The surface this binder covered on 5-formyltetrahydrofolate cyclo-ligase from Caloramator was a patch made mostly of strands and loops, with hydrophobic and aromatic side chains lying among charged ones. The binder was a 70-residue miniprotein that met the patch with two helices. All structures and all shifts in binding were computed, and none was checked by experiment.

Target sequence: MKKELRRELIKKRLEMSKYEVETKSNKIMDKLIEMLKYKKIKNIMLYYPIKNEVSTLKLALFCFDMEIGVIFPKSIKETYTILPCKIKSFDDLEEGEYGIPEPKIFEIVNKNDIDIVIVPGVAFSRSGYRLGYGAGYYDRFLSDYRGIKIGVCYSFQICDSVFNEEYDAKMDAIVTENEVFEFTEI

Starting binder: NKDQEAIAIIDELLQKLKDAKKEFPQEWKDVQASGMSGGDKEEKRKEYERHMKRIKRFQKEFRKKRKELQ

The predicted pose of the binder on its target:
């Protein structure tokens, strides 16, 4: 059941130490950097990590250094919208709803100009499906997104089933600290 | 061009905000008519006021950005 699985896995994630989060996140980000460093990527969408989520900040710094466009989501609860905004540095973020850093409204990007979206989740299935937090922001955003979707999670968040619907977005790859699952050639 | 694409995105979002602004009064009416406790109703009232303030702030910010792109 989705609700019970979310609760269990979020609890496990929150129990991780800062050392574990940093170590495992760096392994995940190093795999991503290796996958992407020889590709001609113009724009990549990341997320700001909260509550022991896999930290994407190392990948963001790599992209700034390589002059790859870095896009962060701005969440608008009242319309159930993720607004993708390009940032030039972390100074372009401000505290948003519930203290989550979000981009100031500087440079709004068309979804179809984003080459890769790095997707957070509570769990991912071995078949490429994601279990989110239940509010549906990424599900809505990804429903008509045609670029590459890469899920990131810790190995304990990999499940046999996430109780997905038939039309849920499938990831093109999932990266954990231990392995990379590829479902589409990237 | 990119500015025109951003304006189109802003215009769609401004319409969604306008629609949400119209829906909140009815949602509040439904809460008032419900069997919810008085304390729960007060919490919902504060939530609706917070969302209304956020809608107005977003409308102001997006209209400003739209002007900058023209």
């Amino acid at each position: 059941m989705k609700k019970e699985l979310r609760r269990e896995l979020i609890k496990k994630r929150l129990e991780m130490s800062k050392y574990e989060v940093e170590t495992k996140s760096n392994k995940i980000m190093d795999k991503l950097i290796e996958m992407l460093k020889y590709k001609k990527i113009k724009n990549i969408m990341l997320y700001y990590p909260i509550k022991n989520e896999v930290s994407t900040l190392k990948l963001a710094l790599f992209c700034f250094d390589m002059e790859i466009g870095v896009i962060f989501p701005k969440s608008i609860k009242e319309t159930y919208t993720i607004l993708p905004c390009k940032i030039k540095s972390f100074d372009d973020l401000e505290e948003g709803e519930y203290g989550i850093p979000e981009p100031k409204i500087f440079e709004i990007v068309n979804k179809n100009d984003i080459d890769i979206v790095i997707v957070p989740g509570v769990a991912f299935s071995r078949s490429g499906y994601r279990l989110g937090y239940g509010a549906g922001y990424y599900d809505r955003f990804l429903s008509d997104y045609r670029g590459i979707k890469i899920g990131v999670c810790y190995s304990f968040q990999i499940c046999d089933s996430v109780f997905n619907e038939e039309y849920d977005a499938k990831m093109d790859a999932i990266v954990t600290e231990n392995e990379v699952f590829e479902f589409t050639e990237i | 061009n990119k500015d025109q694409e951003a304006i189109a995105i802003i215009d769609e979002l401004l319409q969604k905000l306008k629609d949400a602004k119209k829906e909140f009064p009815q949602e509040w009416k439904d809460v008032q008519a419900s069997g919810m406790s008085g304390g729960d109703k007060e919490e919902k009232r504060k939530e609706y006021e917070r969302h209304m303030k956020r809608i107005k702030r977003f409308q102001k910010e997006f209209r400003k950005k739209r002007k900058e792109l023209q």

Each design was built on the best one so far, called the working design here, and compared with it.

## Design 1: I9R

The I9R variant was predicted to lose a great deal of affinity. In the starting binder, Ile9 on helix 1 rested against target Ile108, whereas with arginine no reliable binding pose emerged. A long, charged side chain was probably a poor partner for that hydrophobic spot. The starting binder remained the working design.

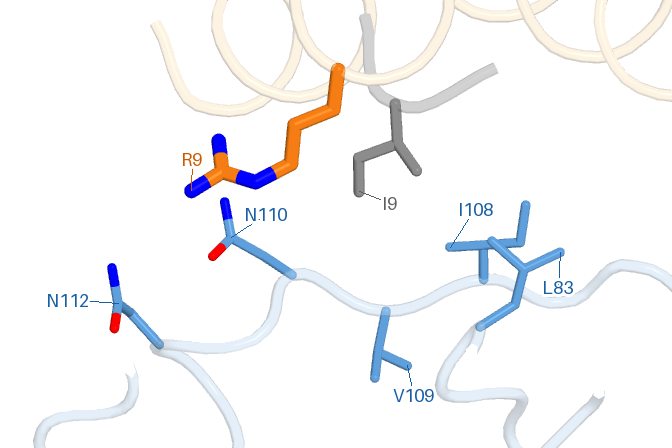
I9R is shown near target Leu83, Ile108 and Asn110, with the old side chain gray, the new one orange and target residues blue. Only one of the repeated predictions is pictured each time, with dashes for its possible hydrogen bonds; the text counts only contacts that most of the models share.

## Design 2: I9T

The I9T variant showed far poorer predicted binding and could not be placed on the target with confidence. Threonine is branched like isoleucine, but smaller and polar. Together with the arginine result, this suggested that target Ile108 needed a sizeable nonpolar partner, and the binder kept Ile9.

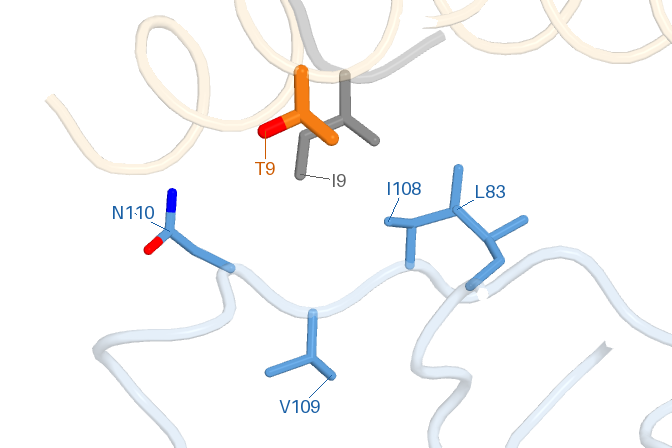
I9T is shown with target Leu83, Ile108, Val109 and Asn110.

## Design 3: L13W

In terms of predicted binding, L13W made the binder far inferior to the working design. Leu13 on helix 1 had nestled against target Ile76, Thr79 and Thr81, and the variant had no well-defined pose. Tryptophan is also hydrophobic, so the likely trouble was fitting its large, rigid ring into a space suited to leucine. Leu13 stayed.

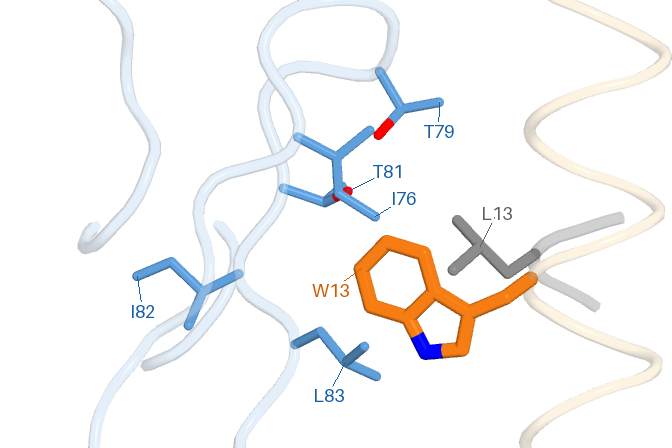
L13W is shown among target Ile76, Thr79, Thr81 and Leu83.

## Design 4: Q59R

The Q59R variant was predicted to gain affinity, and it became the working design. Position 59 on helix 2 made no lasting contact with the target as either glutamine or arginine. Nearby, however, binder Arg57 gained a salt bridge to target Glu97. The benefit may therefore have been indirect, although the contacts did not reveal how the substitution brought that bridge about.

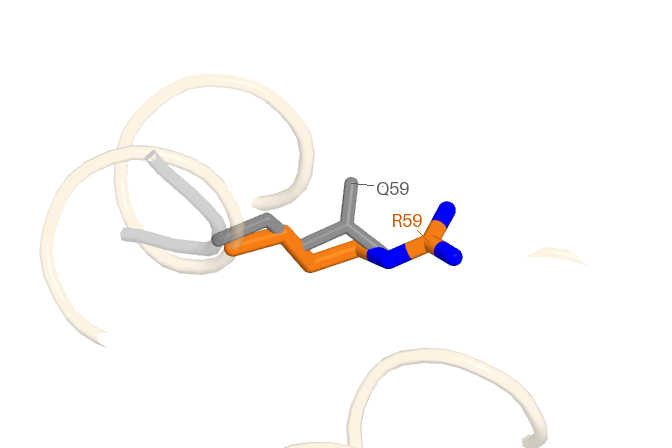
Q59R is shown on the binder, with no target residue close enough to draw.

## Design 5: F24L

The F24L variant showed essentially unchanged binding in the prediction. Phe24 on helix 1 had leaned on target Glu78, while leucine made no consistent contact. Losing that packing at little cost suggested that the ring was dispensable here. With no gain either, the substitution was not carried forward.

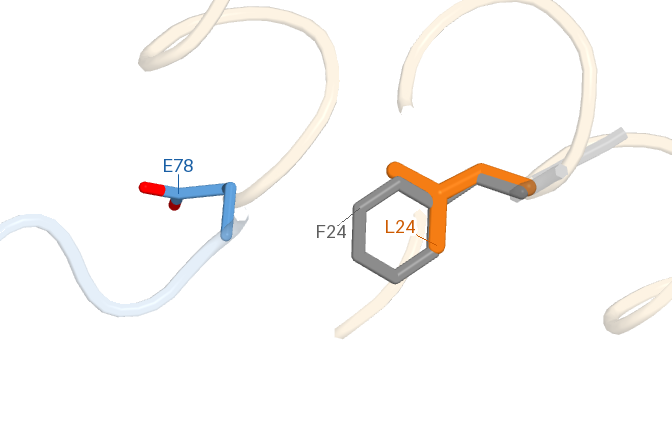
F24L is shown beside target Glu78.

## Design 6: H51W

For modelled binding, H51W left the binder well below the working design. His51 on helix 2 had packed against target Lys77 and Glu78 and hydrogen-bonded to Glu78. Tryptophan preserved the packing but lost the hydrogen bond, and the bridge from binder Arg57 to target Glu97 also went. This charged loop seemed to favor a compact, well-aimed polar ring over extra surface, and His51 was retained.

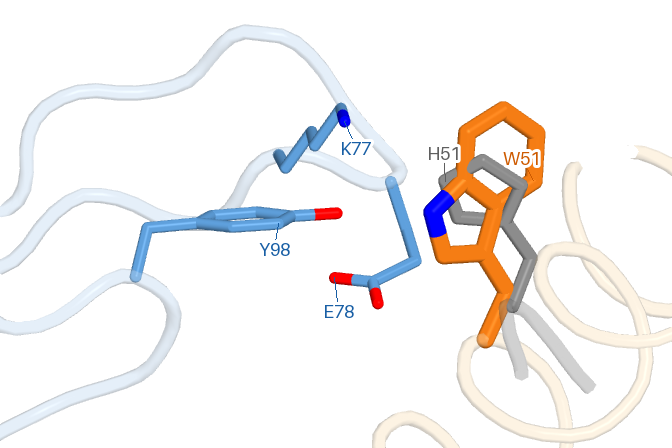
H51W is shown with target Lys77, Glu78 and Tyr98.

## Design 7: R54K, F62M and K65F

The variant with R54K, F62M and K65F was expected to lose much of its affinity and was dropped. On helix 2, Arg54 had formed salt bridges with target Glu78 and Glu97, and Phe62 had covered target Ile76, Leu83 and Ile105. Binder Lys65 had lain along target Ile105 and Phe106, hydrogen-bonding to the latter's backbone. No dependable pose remained, and this design alone could not divide the blame.

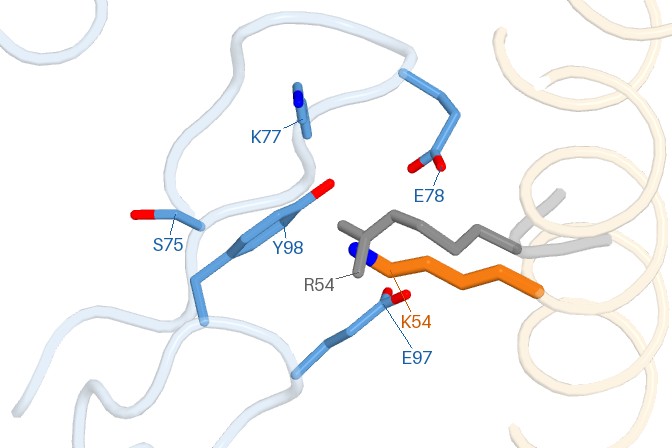
R54K is shown with target Lys77, Glu78, Glu97 and Tyr98.

## Design 8: R50E

The R50E variant showed poorer computed binding. Arg50 on helix 2 had hydrogen-bonded to target Tyr98, while glutamate found no stable partner. Binder Arg54 also ended up near the like charge of target Lys77. The lost bond and the new repulsion could both have contributed, and the working design kept Arg50.

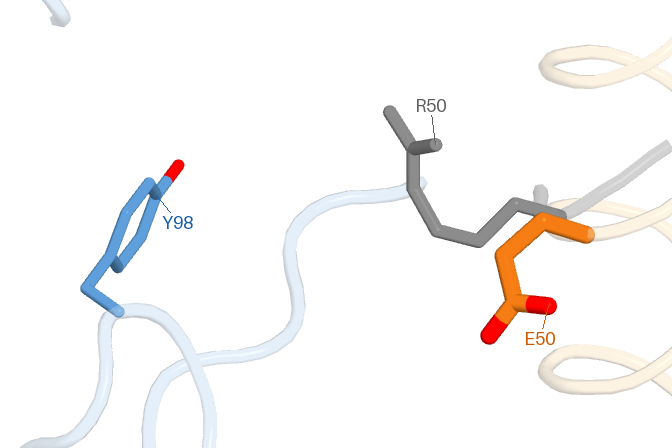
R50E is shown next to target Tyr98.

## Design 9: K16F, R54S and F58M

Together, K16F, R54S and F58M made the binder much weaker than the working design in the prediction. Binder Lys16 had touched target Thr79, Arg54 had paired with target Glu78 and Glu97, and Phe58 had sat on target Ile76. The variant had no trustworthy pose and was set aside. Serine lacks the reach and charge for those salt bridges, a plausible cause, but the other substitutions could have mattered as much.

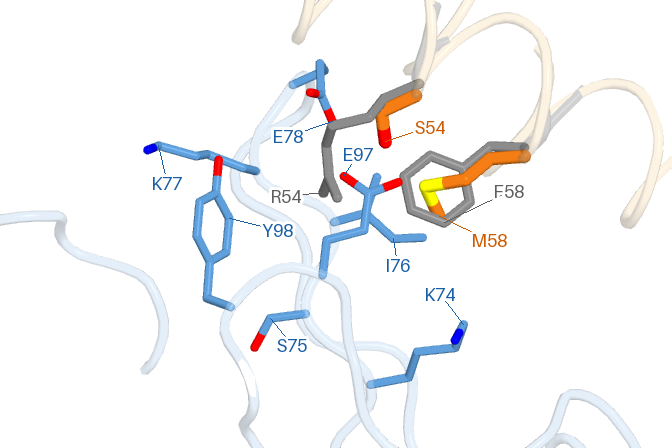
R54S and F58M are shown laid onto the earlier design's pose, near target Ile76, Glu78 and Glu97.

## Design 10: R54K

On its own, R54K was predicted to lower affinity. Lysine kept both the packing and the salt bridges with target Glu78 and Glu97. The losses came elsewhere: binder Leu13 left target Thr79, binder Phe24 left target Glu78, and binder Arg57 no longer bridged to target Glu97. Arginine's longer reach and broad guanidinium group may have set the binder's position in a way that charge alone could not. Arg54 stayed.

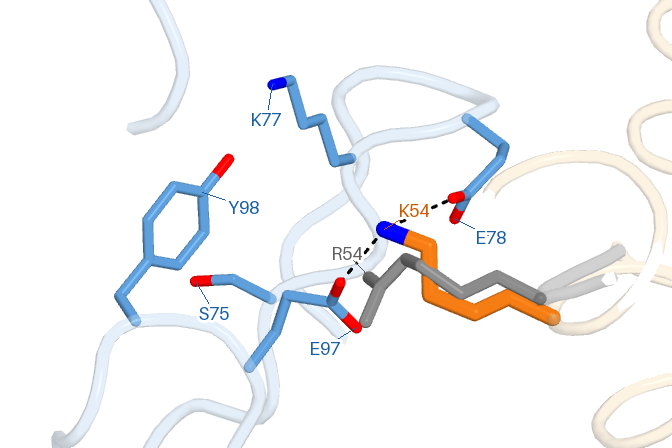
R54K is shown near target Ser75, Lys77, Glu78 and Glu97.

## Design 11: F58P

The F58P variant showed much poorer modelled binding and was discarded. Phe58 on helix 2 had packed against target Ile76, and with proline the complex became uncertain. Proline removes the aromatic ring along with a backbone hydrogen bond donor, so lost packing, a distorted helix or both could have been responsible.

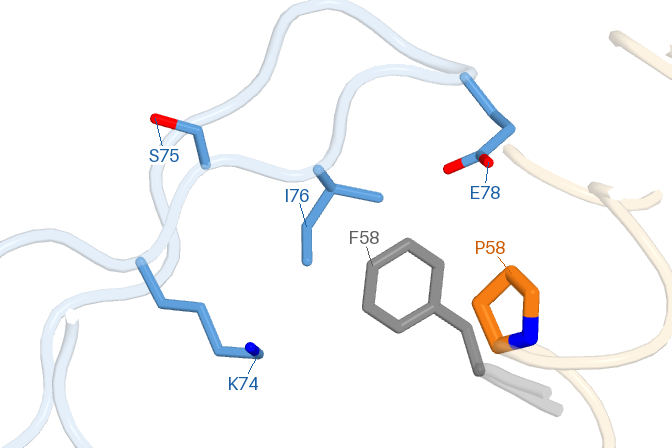
F58P is shown with target Lys74, Ser75, Ile76 and Glu78.

## Design 12: K2F, E5A and I9V

In predicted binding, K2F, E5A and I9V put the binder far behind the working design, which stood unchanged. Along helix 1, Lys2 had formed a salt bridge with target Asp113, Glu5 had sat near that same negative charge, and Ile9 had contacted target Ile108 and Asn110. No clear pose was found. Losing the bridge and shortening position 9 may have outweighed any relief of repulsion, though the effects were not separated.

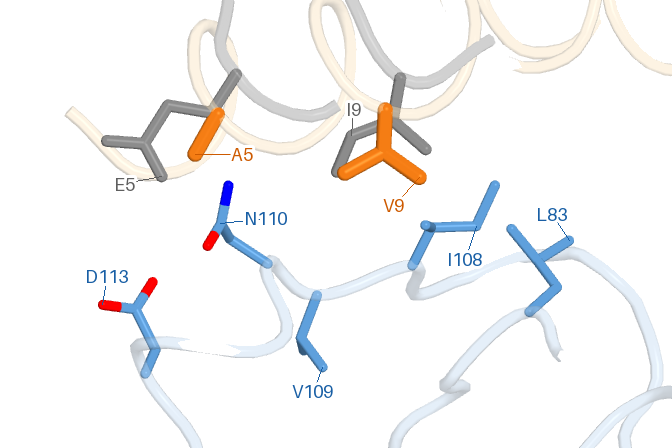
I9V and E5A are shown with target Ile108, Asn110 and Asp113.

## Design 13: K65F

The K65F variant was expected to lose affinity. Phenylalanine at this helix 2 position still touched target Phe106, but gave up lysine's hydrogen bond to that residue's backbone and its packing against target Ile105. Lysine probably suited the site by offering both a nonpolar stem and a hydrogen-bonding tip, and it was kept.

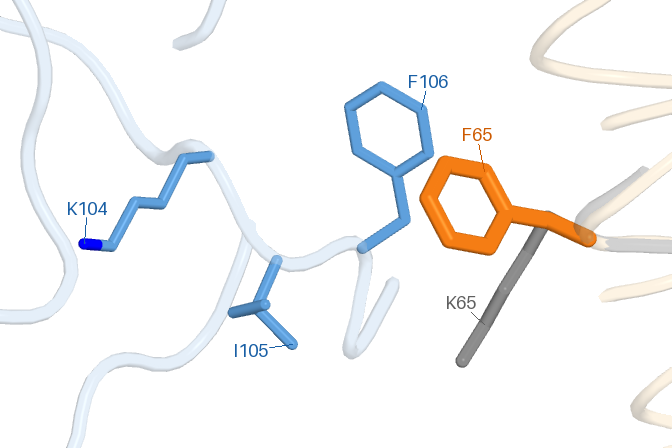
K65F is shown beside target Lys104, Ile105 and Phe106.

## Design 14: E5T

The E5T variant showed weaker predicted binding. Threonine on helix 1 removed the like-charge pairing with target Asp113 and packed against target Asn110, both of which looked helpful locally. Yet binder Lys2 lost its salt bridge to target Asp113, and binder Arg57 lost its bridge to target Glu97. Those losses may have outweighed the local gain, and Glu5 stayed.

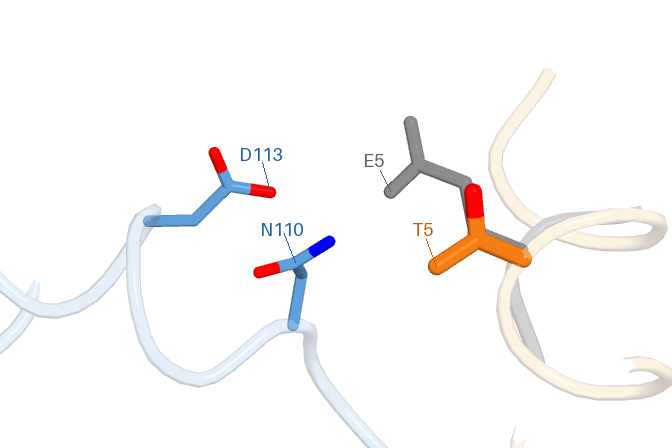
E5T is shown with target Asn110 and Asp113.

## Design 15: L13H, K16E and F62V

As modelled, L13H, K16E and F62V made binding far inferior to that of the working design, and none was kept. Binder Leu13 and Phe62 had converged on target Ile76 from different helices, while binder Lys16 had rested on target Thr79. The variant settled into no convincing pose. A polar histidine and a short valine plausibly undermined the hydrophobic center, but the charge reversal could also have contributed.

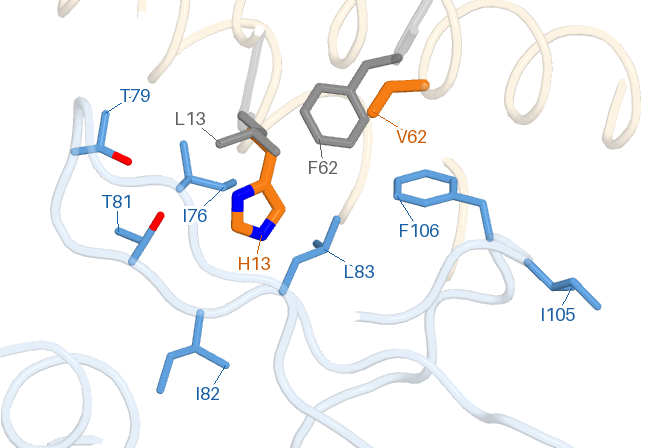
L13H and F62V are shown with target Ile76, Thr79, Leu83 and Ile105.

## Design 16: F24I, K56P and F58Y

The variant with F24I, K56P and F58Y was predicted to gain affinity and became the working design. Ile24 on helix 1 and Tyr58 on helix 2 preserved the packing against target Glu78 and Ile76, respectively. Position 56 had no persistent target contact before or after. Binder Ala20 newly reached target Glu78, while the bridge from binder Arg57 to target Glu97 disappeared, so that bridge was evidently not essential.

Proline usually strains a helix, and here it might have adjusted how the binder sat. The contacts did not clearly explain the gain, however, and no single substitution could be credited.

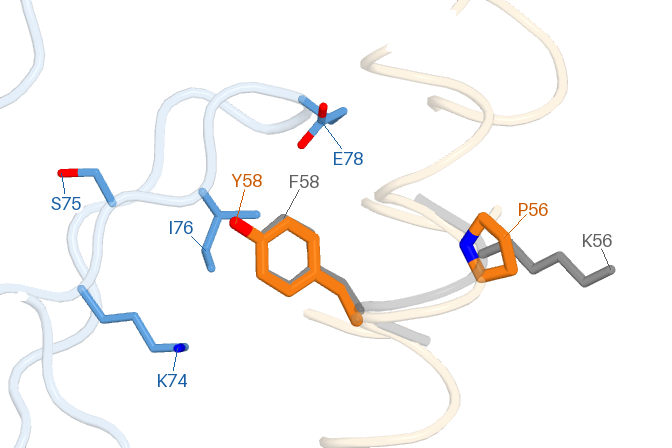
F58Y and K56P are shown with target Lys74, Ser75, Ile76 and Glu78.

## Design 17: R50Y, Y58F and K65W

The variant with R50Y, Y58F and K65W showed far poorer computed binding and was not adopted. Binder Arg50 had packed against and hydrogen-bonded to target Tyr98, Tyr58 had covered target Ile76, and Lys65 had held target Phe106 through packing and a backbone hydrogen bond. The variant could not be positioned reliably. Phenylalanine had served at position 58 before, so suspicion fell more on the aromatics replacing the flexible basic residues, though neither was isolated.

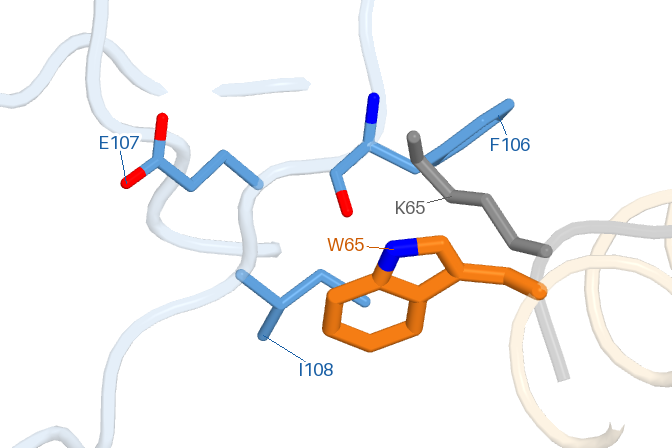
K65W is shown near target Phe106, Glu107 and Ile108.

## Design 18: A20L, Y58A and K65E

In terms of expected binding, A20L, Y58A and K65E left the binder far short of the working design, and they were rejected. Binder Ala20, Tyr58 and Lys65 had contacted target Glu78, Ile76 and Phe106, respectively, and no credible pose survived their replacement. Leucine may have crowded the loop, alanine removed the ring, and glutamate could not donate lysine's hydrogen bond. Any of these could have driven the loss.

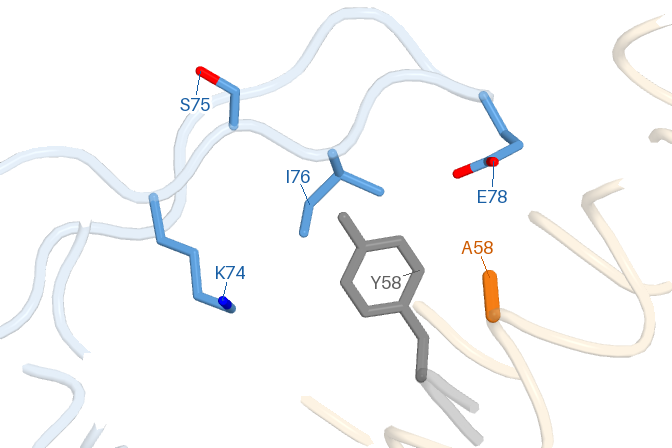
Y58A is shown with target Lys74, Ser75, Ile76 and Glu78.

## What the predictions favored

The best binder overall was design 16, carrying F24I, K56P, F58Y and Q59R. Its predicted binding was far better than that of the starting binder, and its interface was modelled with confidence.

Final binder: NKDQEAIAIIDELLQKLKDAKKEIPQEWKDVQASGMSGGDKEEKRKEYERHMKRIPRYRKEFRKKRKELQ

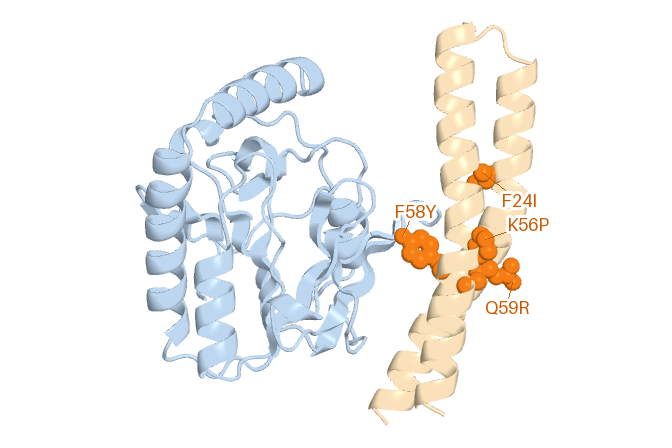
The whole final complex is shown with the target pale blue, the binder pale orange and the side chains changed by F24I, K56P, F58Y and Q59R as orange spheres.

The predictions favored a closely fitted hydrophobic center. Binder Ile9 and Ile10 met target Ile108, binder Leu13 met target Ile76 and Thr79, and aromatic rings at binder positions 58 and 62 covered target Ile76, with Phe62 also reaching target Leu83. Single substitutions supported the importance of positions 9, 13 and 58, while the case for 10 and 62 was less direct.

Around that center, they favored specific polar side chains on the binder: arginine at 54 for target Glu78 and Glu97, histidine at 51 for target Glu78, arginine at 50 for target Tyr98, and lysine at 65 for the backbone of target Phe106. Salt bridges also joined binder Lys2 to target Asp113 and binder Glu61 to target Lys74. Position 24 was forgiving, and arginine at 59 helped without steadily touching the target.

The changes to avoid, by these predictions, were charge or polarity at binder position 9, a bulky ring at 13, proline at 58, threonine at 5, lysine in place of Arg54, and replacements that sacrificed the hydrogen bonds at 50, 51 or 65.